Side-chain requirements of a nanobody against CyaY

The site considered here on CyaY, an iron donor protein from Rhodospirillaceae, is largely a strand surface on which aliphatic and aromatic side chains lie among polar and charged ones. A binder must cover the nonpolar groups without leaving their polar neighbours short of hydrogen-bond partners. All structures and outcomes below come from computation, and none is measured in an assay.

Target sequence: MSLDENRFITLADQLIERIADAVEDNLETADADIQSGILTITVPGLGQYVINKHTPNREIWVSSPKSGAYHFAHRDGAWVSTRDAAVVLAPLLSAELGVAV

Starting nanobody (VHH): QVQLVESGGGLVRTGGSLRLSCAASGSTSDNPITKWYRQAPGLQREWIATILWNGRVTYASSVEGRFTGSRENEETVYLYLNNLEPEDTAVYYCEVVHMDDGESYWGQGTQVTVSS

Here is the predicted structure of the unmutated complex.
Amino acid sequence: MSLDENRFITLADQLIERIADAVEDNLETADADIQSGILTITVPGLGQYVINKHTPNREIWVSSPKSGAYHFAHRDGAWVSTRDAAVVLAPLLSAELGVAV
Amino acid sequence: QVQLVESGGGLVRTGGSLRLSCAASGSTSDNPITKWYRQAPGLQREWIATILWNGRVTYASSVEGRFTGSRENEETVYLYLNNLEPEDTAVYYCEVVHMDDGESYWGQGTQVTVSS
């Protein structure tokens, strides 16, 4: 069952802002910026992440300069890849960035 | 299959300008992300700019203020290279990422050579 649209937007926006804050707090060399609901994380020497909501599917979509694109759906308080249940958004980013997000 | 073609490279003098283009024929994504990279001989490939589907552009600090990206449409973006220096000499590549299907496509590159 998909989430209600308003609840999805609330949860996704909360996560996106938490990620941006964690990058700003924990990875001094990177820049995290949210404009028009789209988060970009610029990492010198690596490239740029793009993180956006896809509301029709109730998903968070991520482009990683390191590992490619992912679609995450909310499951039990976590955001889990729809293509590989072993991939969870926050652990993925933490591993790739080398800091807790 | 998406085919990417970079063009617009060439030989220019220091202080000169070029316009690069990245054209992605066969693209069907609603949310294409176009990224520009360059690779100088003997060096690692360097990310230099990202152009989002909505036209938002971000730049690496090494080129900010000198390079300008723009999106013509869902298939074509431009990168304007201004005030070129010899250290900007490189092969310039575009990558198009389709967030909807997770596919990434690369062009073969266009050579930019800046003479002193």

Numbering is sequential along each chain and follows no antibody scheme. Every mutation is in the nanobody, and each mutant is made from and compared with the working design, the best so far.

1. R56Y replaces a CDR2 arginine that forms a salt bridge with target Asp33, lies against Gln35, and hydrogen-bonds to Thr40 and the Ile38 backbone. Predicted binding is essentially unchanged, and Arg56 stays. Tyrosine keeps the Gln35 contact and hydrogen-bonds to Asp33, which may offset the lost interactions.

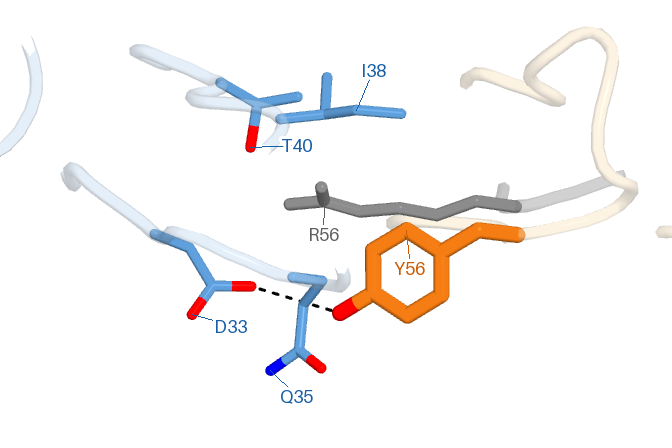
R56Y beside target Asp33, Gln35, Ile38 and Thr40, with the old side chain gray, the new one orange and target residues blue. These views use one predicted model apiece and draw its polar contacts as dashes; only those that persist from model to model count as bonds in the text.

2. P32V alters a CDR1 proline with no lasting target contact. The mutation is expected to help and enters the working design. Valine also stays clear of the target, but binder Arg56 gains a hydrogen bond to the target's Gln35 backbone. The benefit is presumably indirect, perhaps through loop conformation.

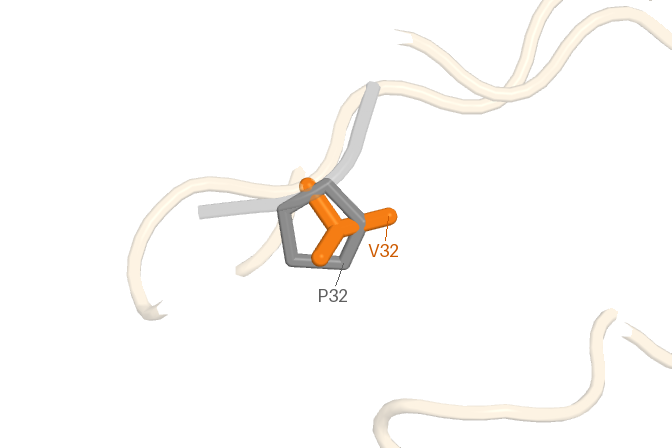
P32V, with no target residue close enough to draw.

3. N31D and N54L change a CDR1 asparagine resting on target Trp61 and a CDR2 asparagine grazing Ser36 and Ile38. The mutant underperforms badly in silico and is dropped. Asp31 still meets Trp61, Leu54 has no steady partner, and binder Arg56 loses its bonds to target Asp33, Ile38 and Thr40. CDR2 may be disturbed, but neither mutation can be blamed individually.

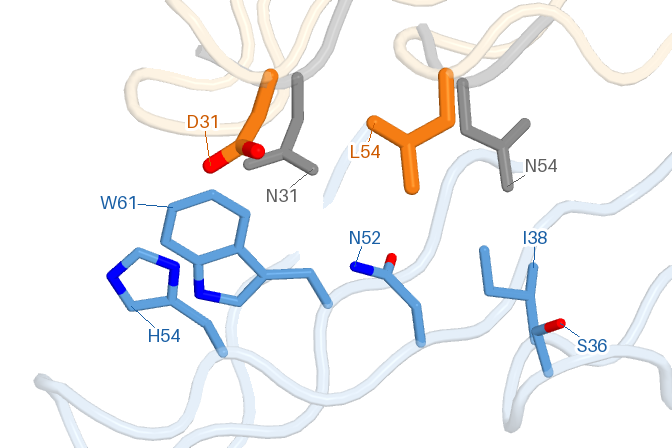
N31D and N54L with target Ser36, Ile38, Asn52, His54 and Trp61.

4. D30E lengthens an acidic CDR1 side chain that has no stable contact with CyaY. The effect in silico is neutral, so Asp30 remains. Binder Arg56 picks up a bond to the target's Asp33 backbone, but the glutamate itself finds no partner, consistent with a position outside the interface.

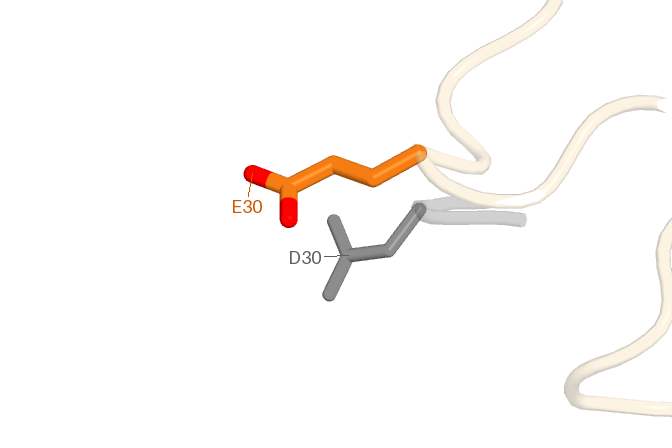
D30E, with no target residue within drawing range.

5. M99L and D100I act together in CDR3. Met99 lies on target Trp61, Val62 and Ser63, Asp100 touches Trp61, and both form backbone hydrogen bonds to His71. Predicted binding is improved, and both mutations are carried forward. Leu99 keeps its predecessor's contacts except Val62, while Ile100 touches only Trp61. A less polar covering probably suits the indole ring, although this mutant cannot apportion the credit.

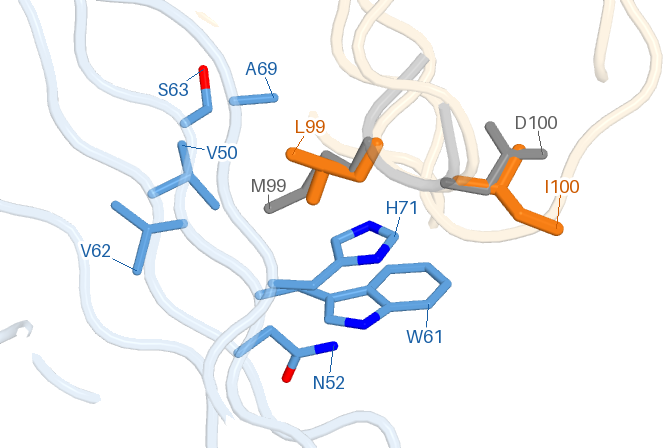
M99L and D100I with target residues including Trp61, Val62, Ser63 and His71.

6. L52V shortens a CDR2 leucine that spans target Ile38 and Val50. This is expected to hurt, and the leucine is retained. Valine reaches Val50 but not Ile38, so it likely leaves the hydrophobic patch less well covered, despite added packing of binder Thr58 on target Gln48.

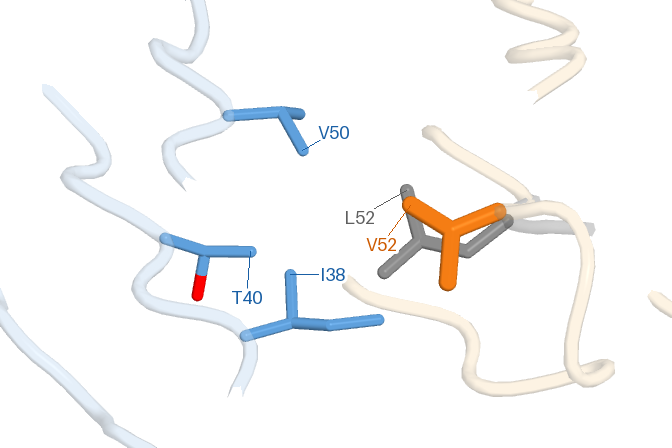
L52V with target Ile38, Thr40 and Val50.

7. W53S exchanges the CDR2 tryptophan lying across target Ile38, Val50 and Asn52 for a small polar residue. Predicted binding is sharply reduced, and Trp53 stays. Serine makes no lasting contact, which suggests that the broad ring supplies important packing.

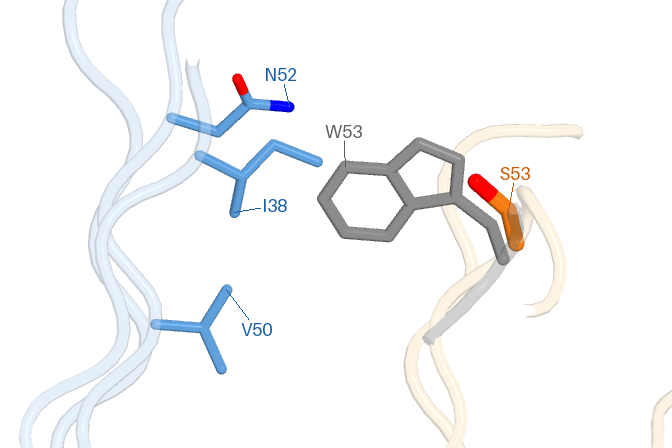
W53S with target Ile38, Val50 and Asn52.

8. I33V and K35R alter CDR1, where Ile33 rests on target Val50 and Lys35 hydrogen-bonds to the Gln48 backbone. The pair performs about as well in silico and is not adopted. Val33 keeps the Val50 contact, and Arg35 keeps the Gln48 bond while adding bonds to Ser63 and packing on Pro65. Both may simply preserve the needed chemistry, or their effects may cancel.

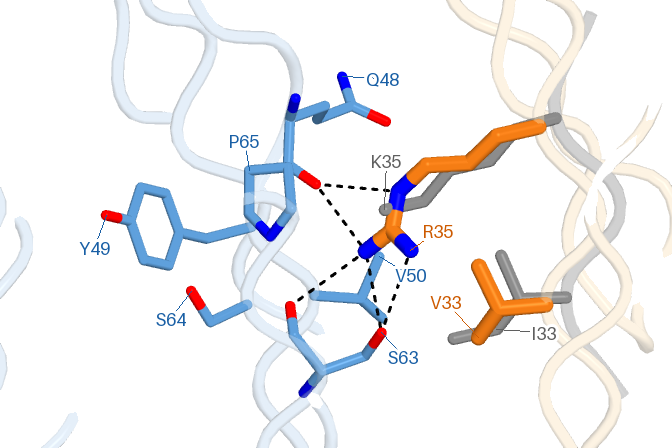
I33V and K35R with target residues including Gln48, Val50, Ser63 and Pro65.

9. K35L substitutes a hydrocarbon side chain for the lysine bonded to the target's Gln48 backbone. The mutation is expected to hurt severely and is rejected. Leucine only brushes Gln48 and, unlike lysine or arginine, cannot donate a side-chain hydrogen bond, probably leaving the carbonyl unsatisfied.

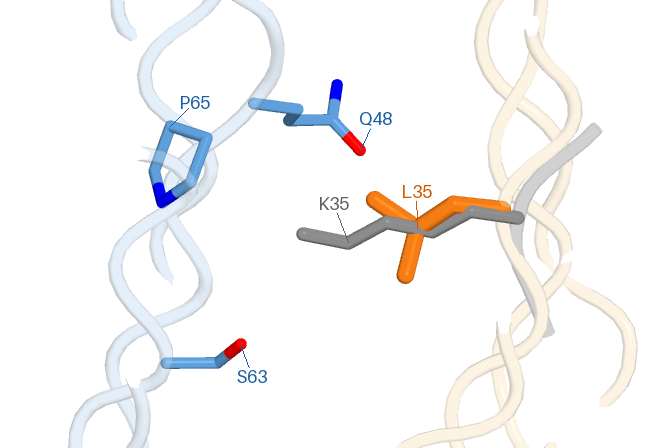
K35L with target Gln48, Ser63 and Pro65.

10. W53Y puts a different aromatic in place of the tryptophan covering target Ile38, Val50 and Asn52. The mutant falls far behind the working design in silico and is discarded. Tyrosine touches Ile38 and hydrogen-bonds to Asn52 but, like serine, misses Val50. The full breadth of the indole appears to matter more than an added polar bond.

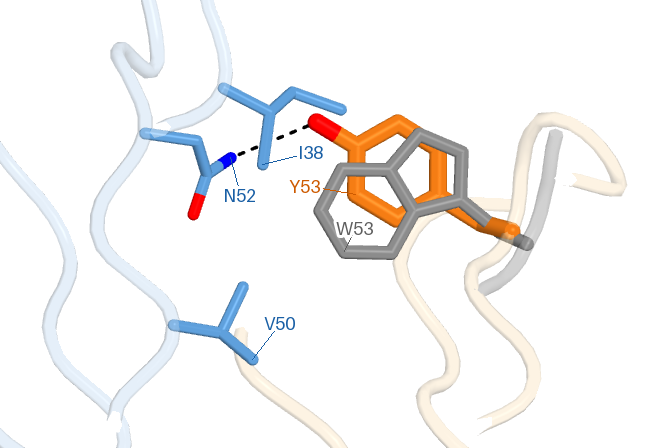
W53Y with target Ile38, Val50 and Asn52.

11. R56F and L99M replace the arginine engaging target Asp33, Gln35, Ile38 and Thr40, and the leucine contacting Trp61, Ser63 and His71. Predicted binding is reduced, and neither is kept. Met99 regains Val62, while Phe56 lies on Gln35 and Ser36 without polar bonds. Losing those bonds is a plausible cause, though the two effects are not separated.

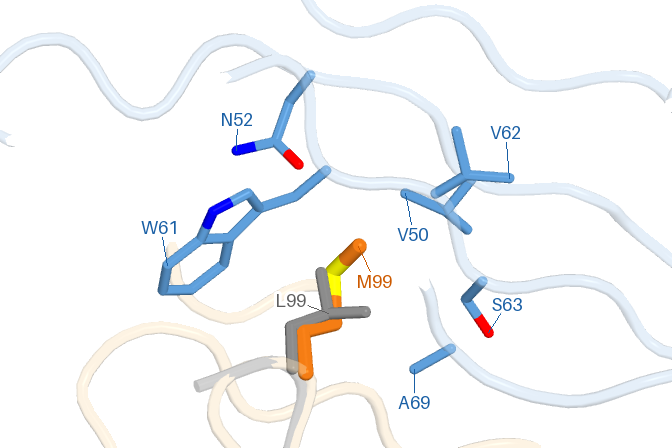
L99M with target residues including Trp61, Val62 and Ser63.

12. N54R places a long cation where a CDR2 asparagine skims target Ser36 and Ile38. A large loss of binding is predicted, so Asn54 remains. Arginine finds no steady partner, and the contacts do not explain so large an effect. Since the Leu54 mutant also fares poorly, asparagine may support the shape of the loop.

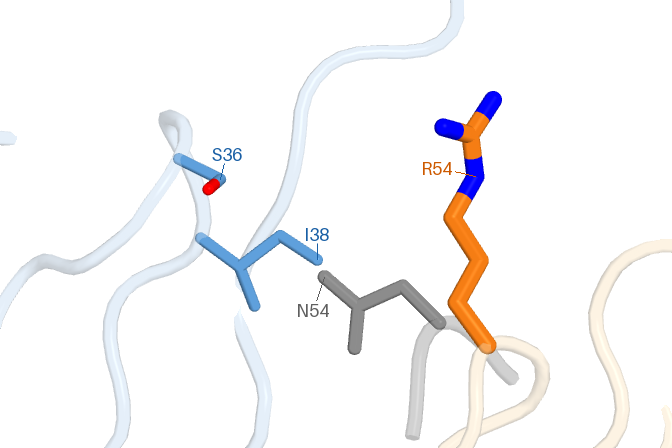
N54R with target Ser36 and Ile38.

13. R56Y returns in the current working design, where the arginine bonds to target Asp33, Thr40 and the backbones of Gln35 and Ile38. This time the mutant underperforms in silico, and Arg56 is kept. Tyrosine again bonds to Asp33 and lies on Gln35. The difference from mutant 1 may arise because arginine now has the Gln35 backbone bond to lose as well.

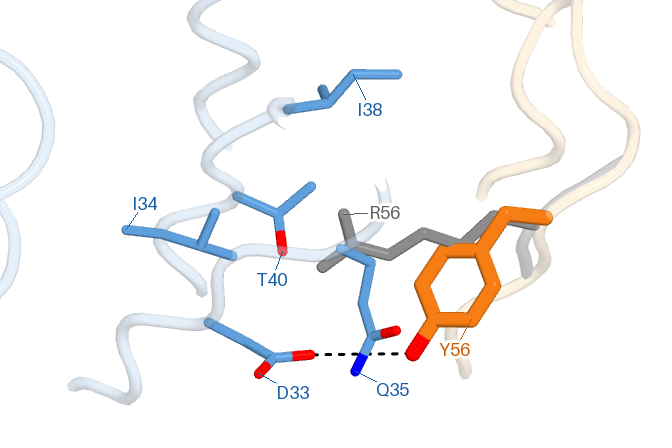
R56Y with target residues including Asp33, Gln35, Ile38 and Thr40.

14. G102L adds a side chain to a CDR3 glycine that only grazes target Ala69. The mutant outperforms the working design in silico and replaces it. Leucine lies against Ala69, Tyr70, His71 and Arg83, probably covering surface that glycine leaves bare. Elsewhere, binder Lys35 gains a bond to target Ser63, and binder Arg56 loses its bond to the Gln35 backbone.

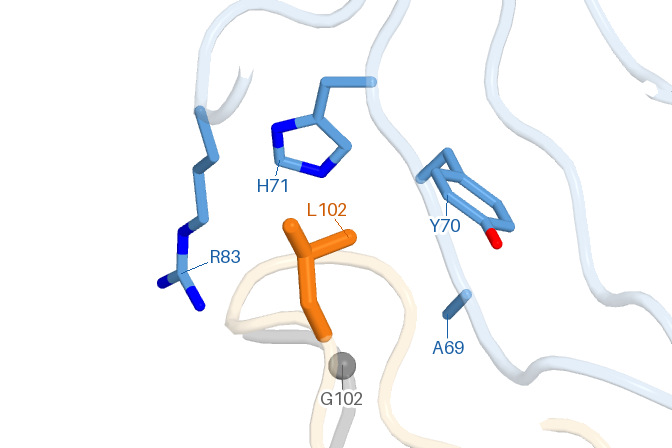
G102L with target Ala69, Tyr70, His71 and Arg83.

15. I100D restores the original aspartate in place of the isoleucine on target Trp61. Predicted binding is greatly reduced, and Ile100 stays. Aspartate still touches the ring, while binder Leu99 loses contact with target Ser63. A carboxylate is probably costly to desolvate against the indole, which suggests that D100I contributes to the gain in mutant 5.

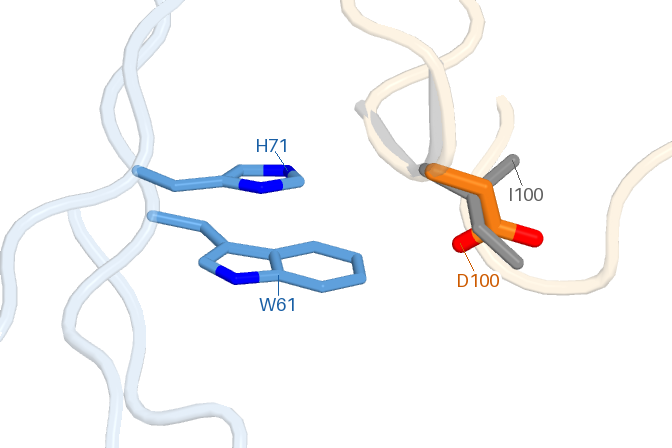
I100D with target Trp61 and His71.

16. N31L makes another residue on target Trp61 hydrophobic, this one in CDR1. It is expected neither to help nor to hurt, and Asn31 is retained. Leucine keeps the contact, and binder Leu99 again loses target Ser63. Polarity seems to matter less here than at position 100.

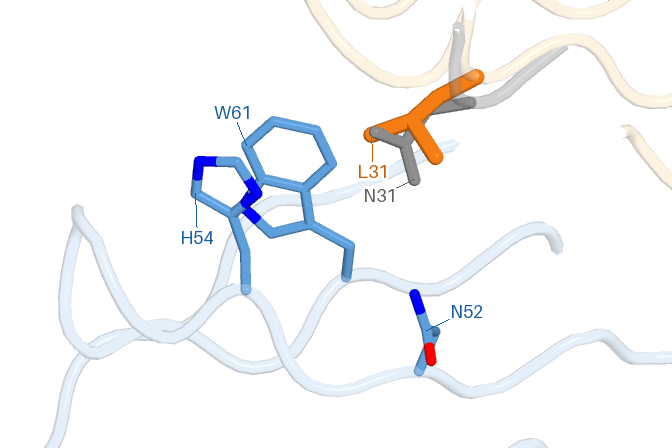
N31L with target Asn52, His54 and Trp61.

17. L102F introduces a ring where leucine meets target Ala69, Tyr70, His71 and Arg83. The mutant underperforms by a wide margin in silico and is set aside. Phenylalanine touches the same residues, binder Lys35 loses its bond to target Ser63, and binder Arg56 gains bonds to the target backbone. These shifts do not clearly account for the drop.

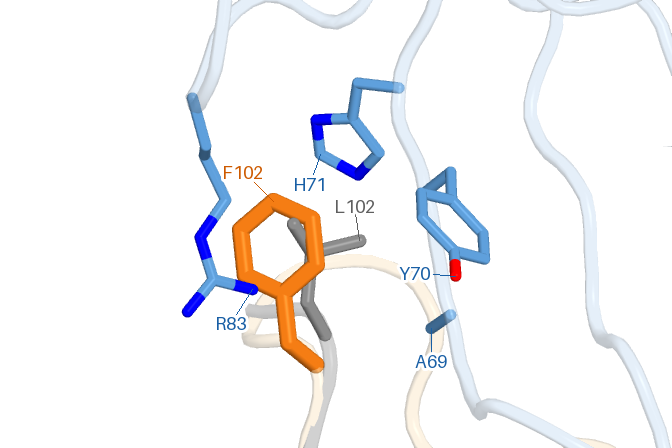
L102F with target Ala69, Tyr70, His71 and Arg83.

18. L102Y offers a hydroxylated ring in place of the same leucine on target Ala69, Tyr70, His71 and Arg83. Predicted binding is about the same, and Leu102 stays. Tyrosine keeps these contacts and hydrogen-bonds to His71. The bond from binder Lys35 to target Ser63 is lost here too, so the His71 bond more plausibly distinguishes tyrosine from phenylalanine, perhaps compensating for a less suitable shape.

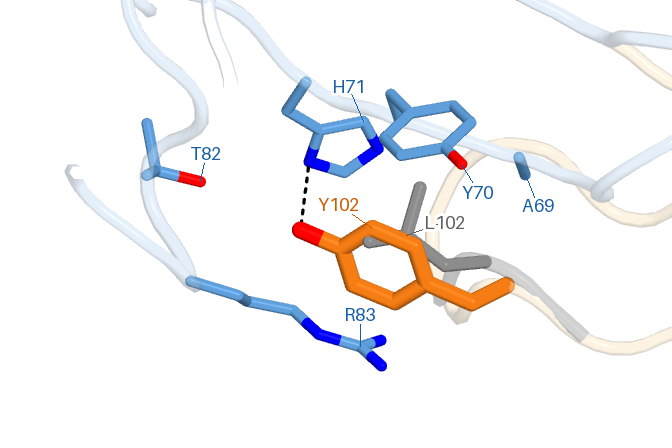
L102Y with target Ala69, Tyr70, His71, Thr82 and Arg83.

The best design overall carries P32V, M99L, D100I and G102L. It far outperforms the start in silico, and its interface is predicted with confidence.

Final sequence: QVQLVESGGGLVRTGGSLRLSCAASGSTSDNVITKWYRQAPGLQREWIATILWNGRVTYASSVEGRFTGSRENEETVYLYLNNLEPEDTAVYYCEVVHLIDLESYWGQGTQVTVSS

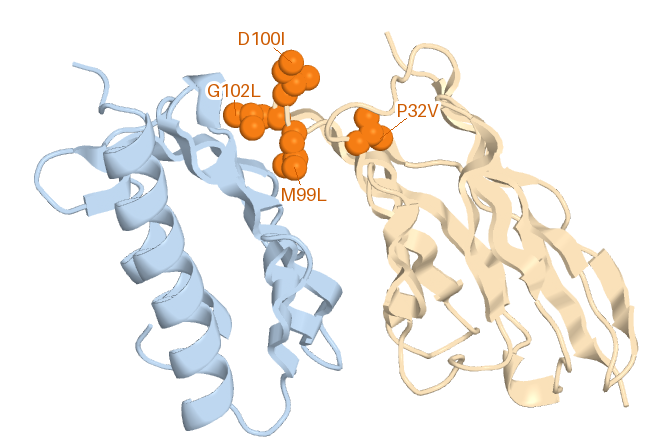
The final complex, with the target pale blue, the binder pale orange and the side chains that differ from the start as orange spheres.

The predictions favor broad hydrophobic coverage of this site. Binder Leu52 and Trp53 span target Ile38 and Val50, with Ile33 also on Val50. In CDR3, Leu99 and Ile100 cover target Trp61, and leucine at 102, or equally tyrosine, fits against Ala69, Tyr70, His71 and Arg83. Valine is preferred to proline at binder position 32, despite making no steady contact.

Among polar groups, the predictions favor a long donor such as lysine at binder position 35 for the target's Gln48 backbone. Binder Thr50 and Thr58 also bond to Gln48 and framework Trp47 packs against it, although these positions are untested. Arginine remains the choice at 56, even though only its packing on target Gln35 persists in the final model. The changes to avoid, on these predictions, are smaller side chains at binder positions 52 and 53, leucine at 35, replacement of Asn54, aspartate at 100 and phenylalanine at 102.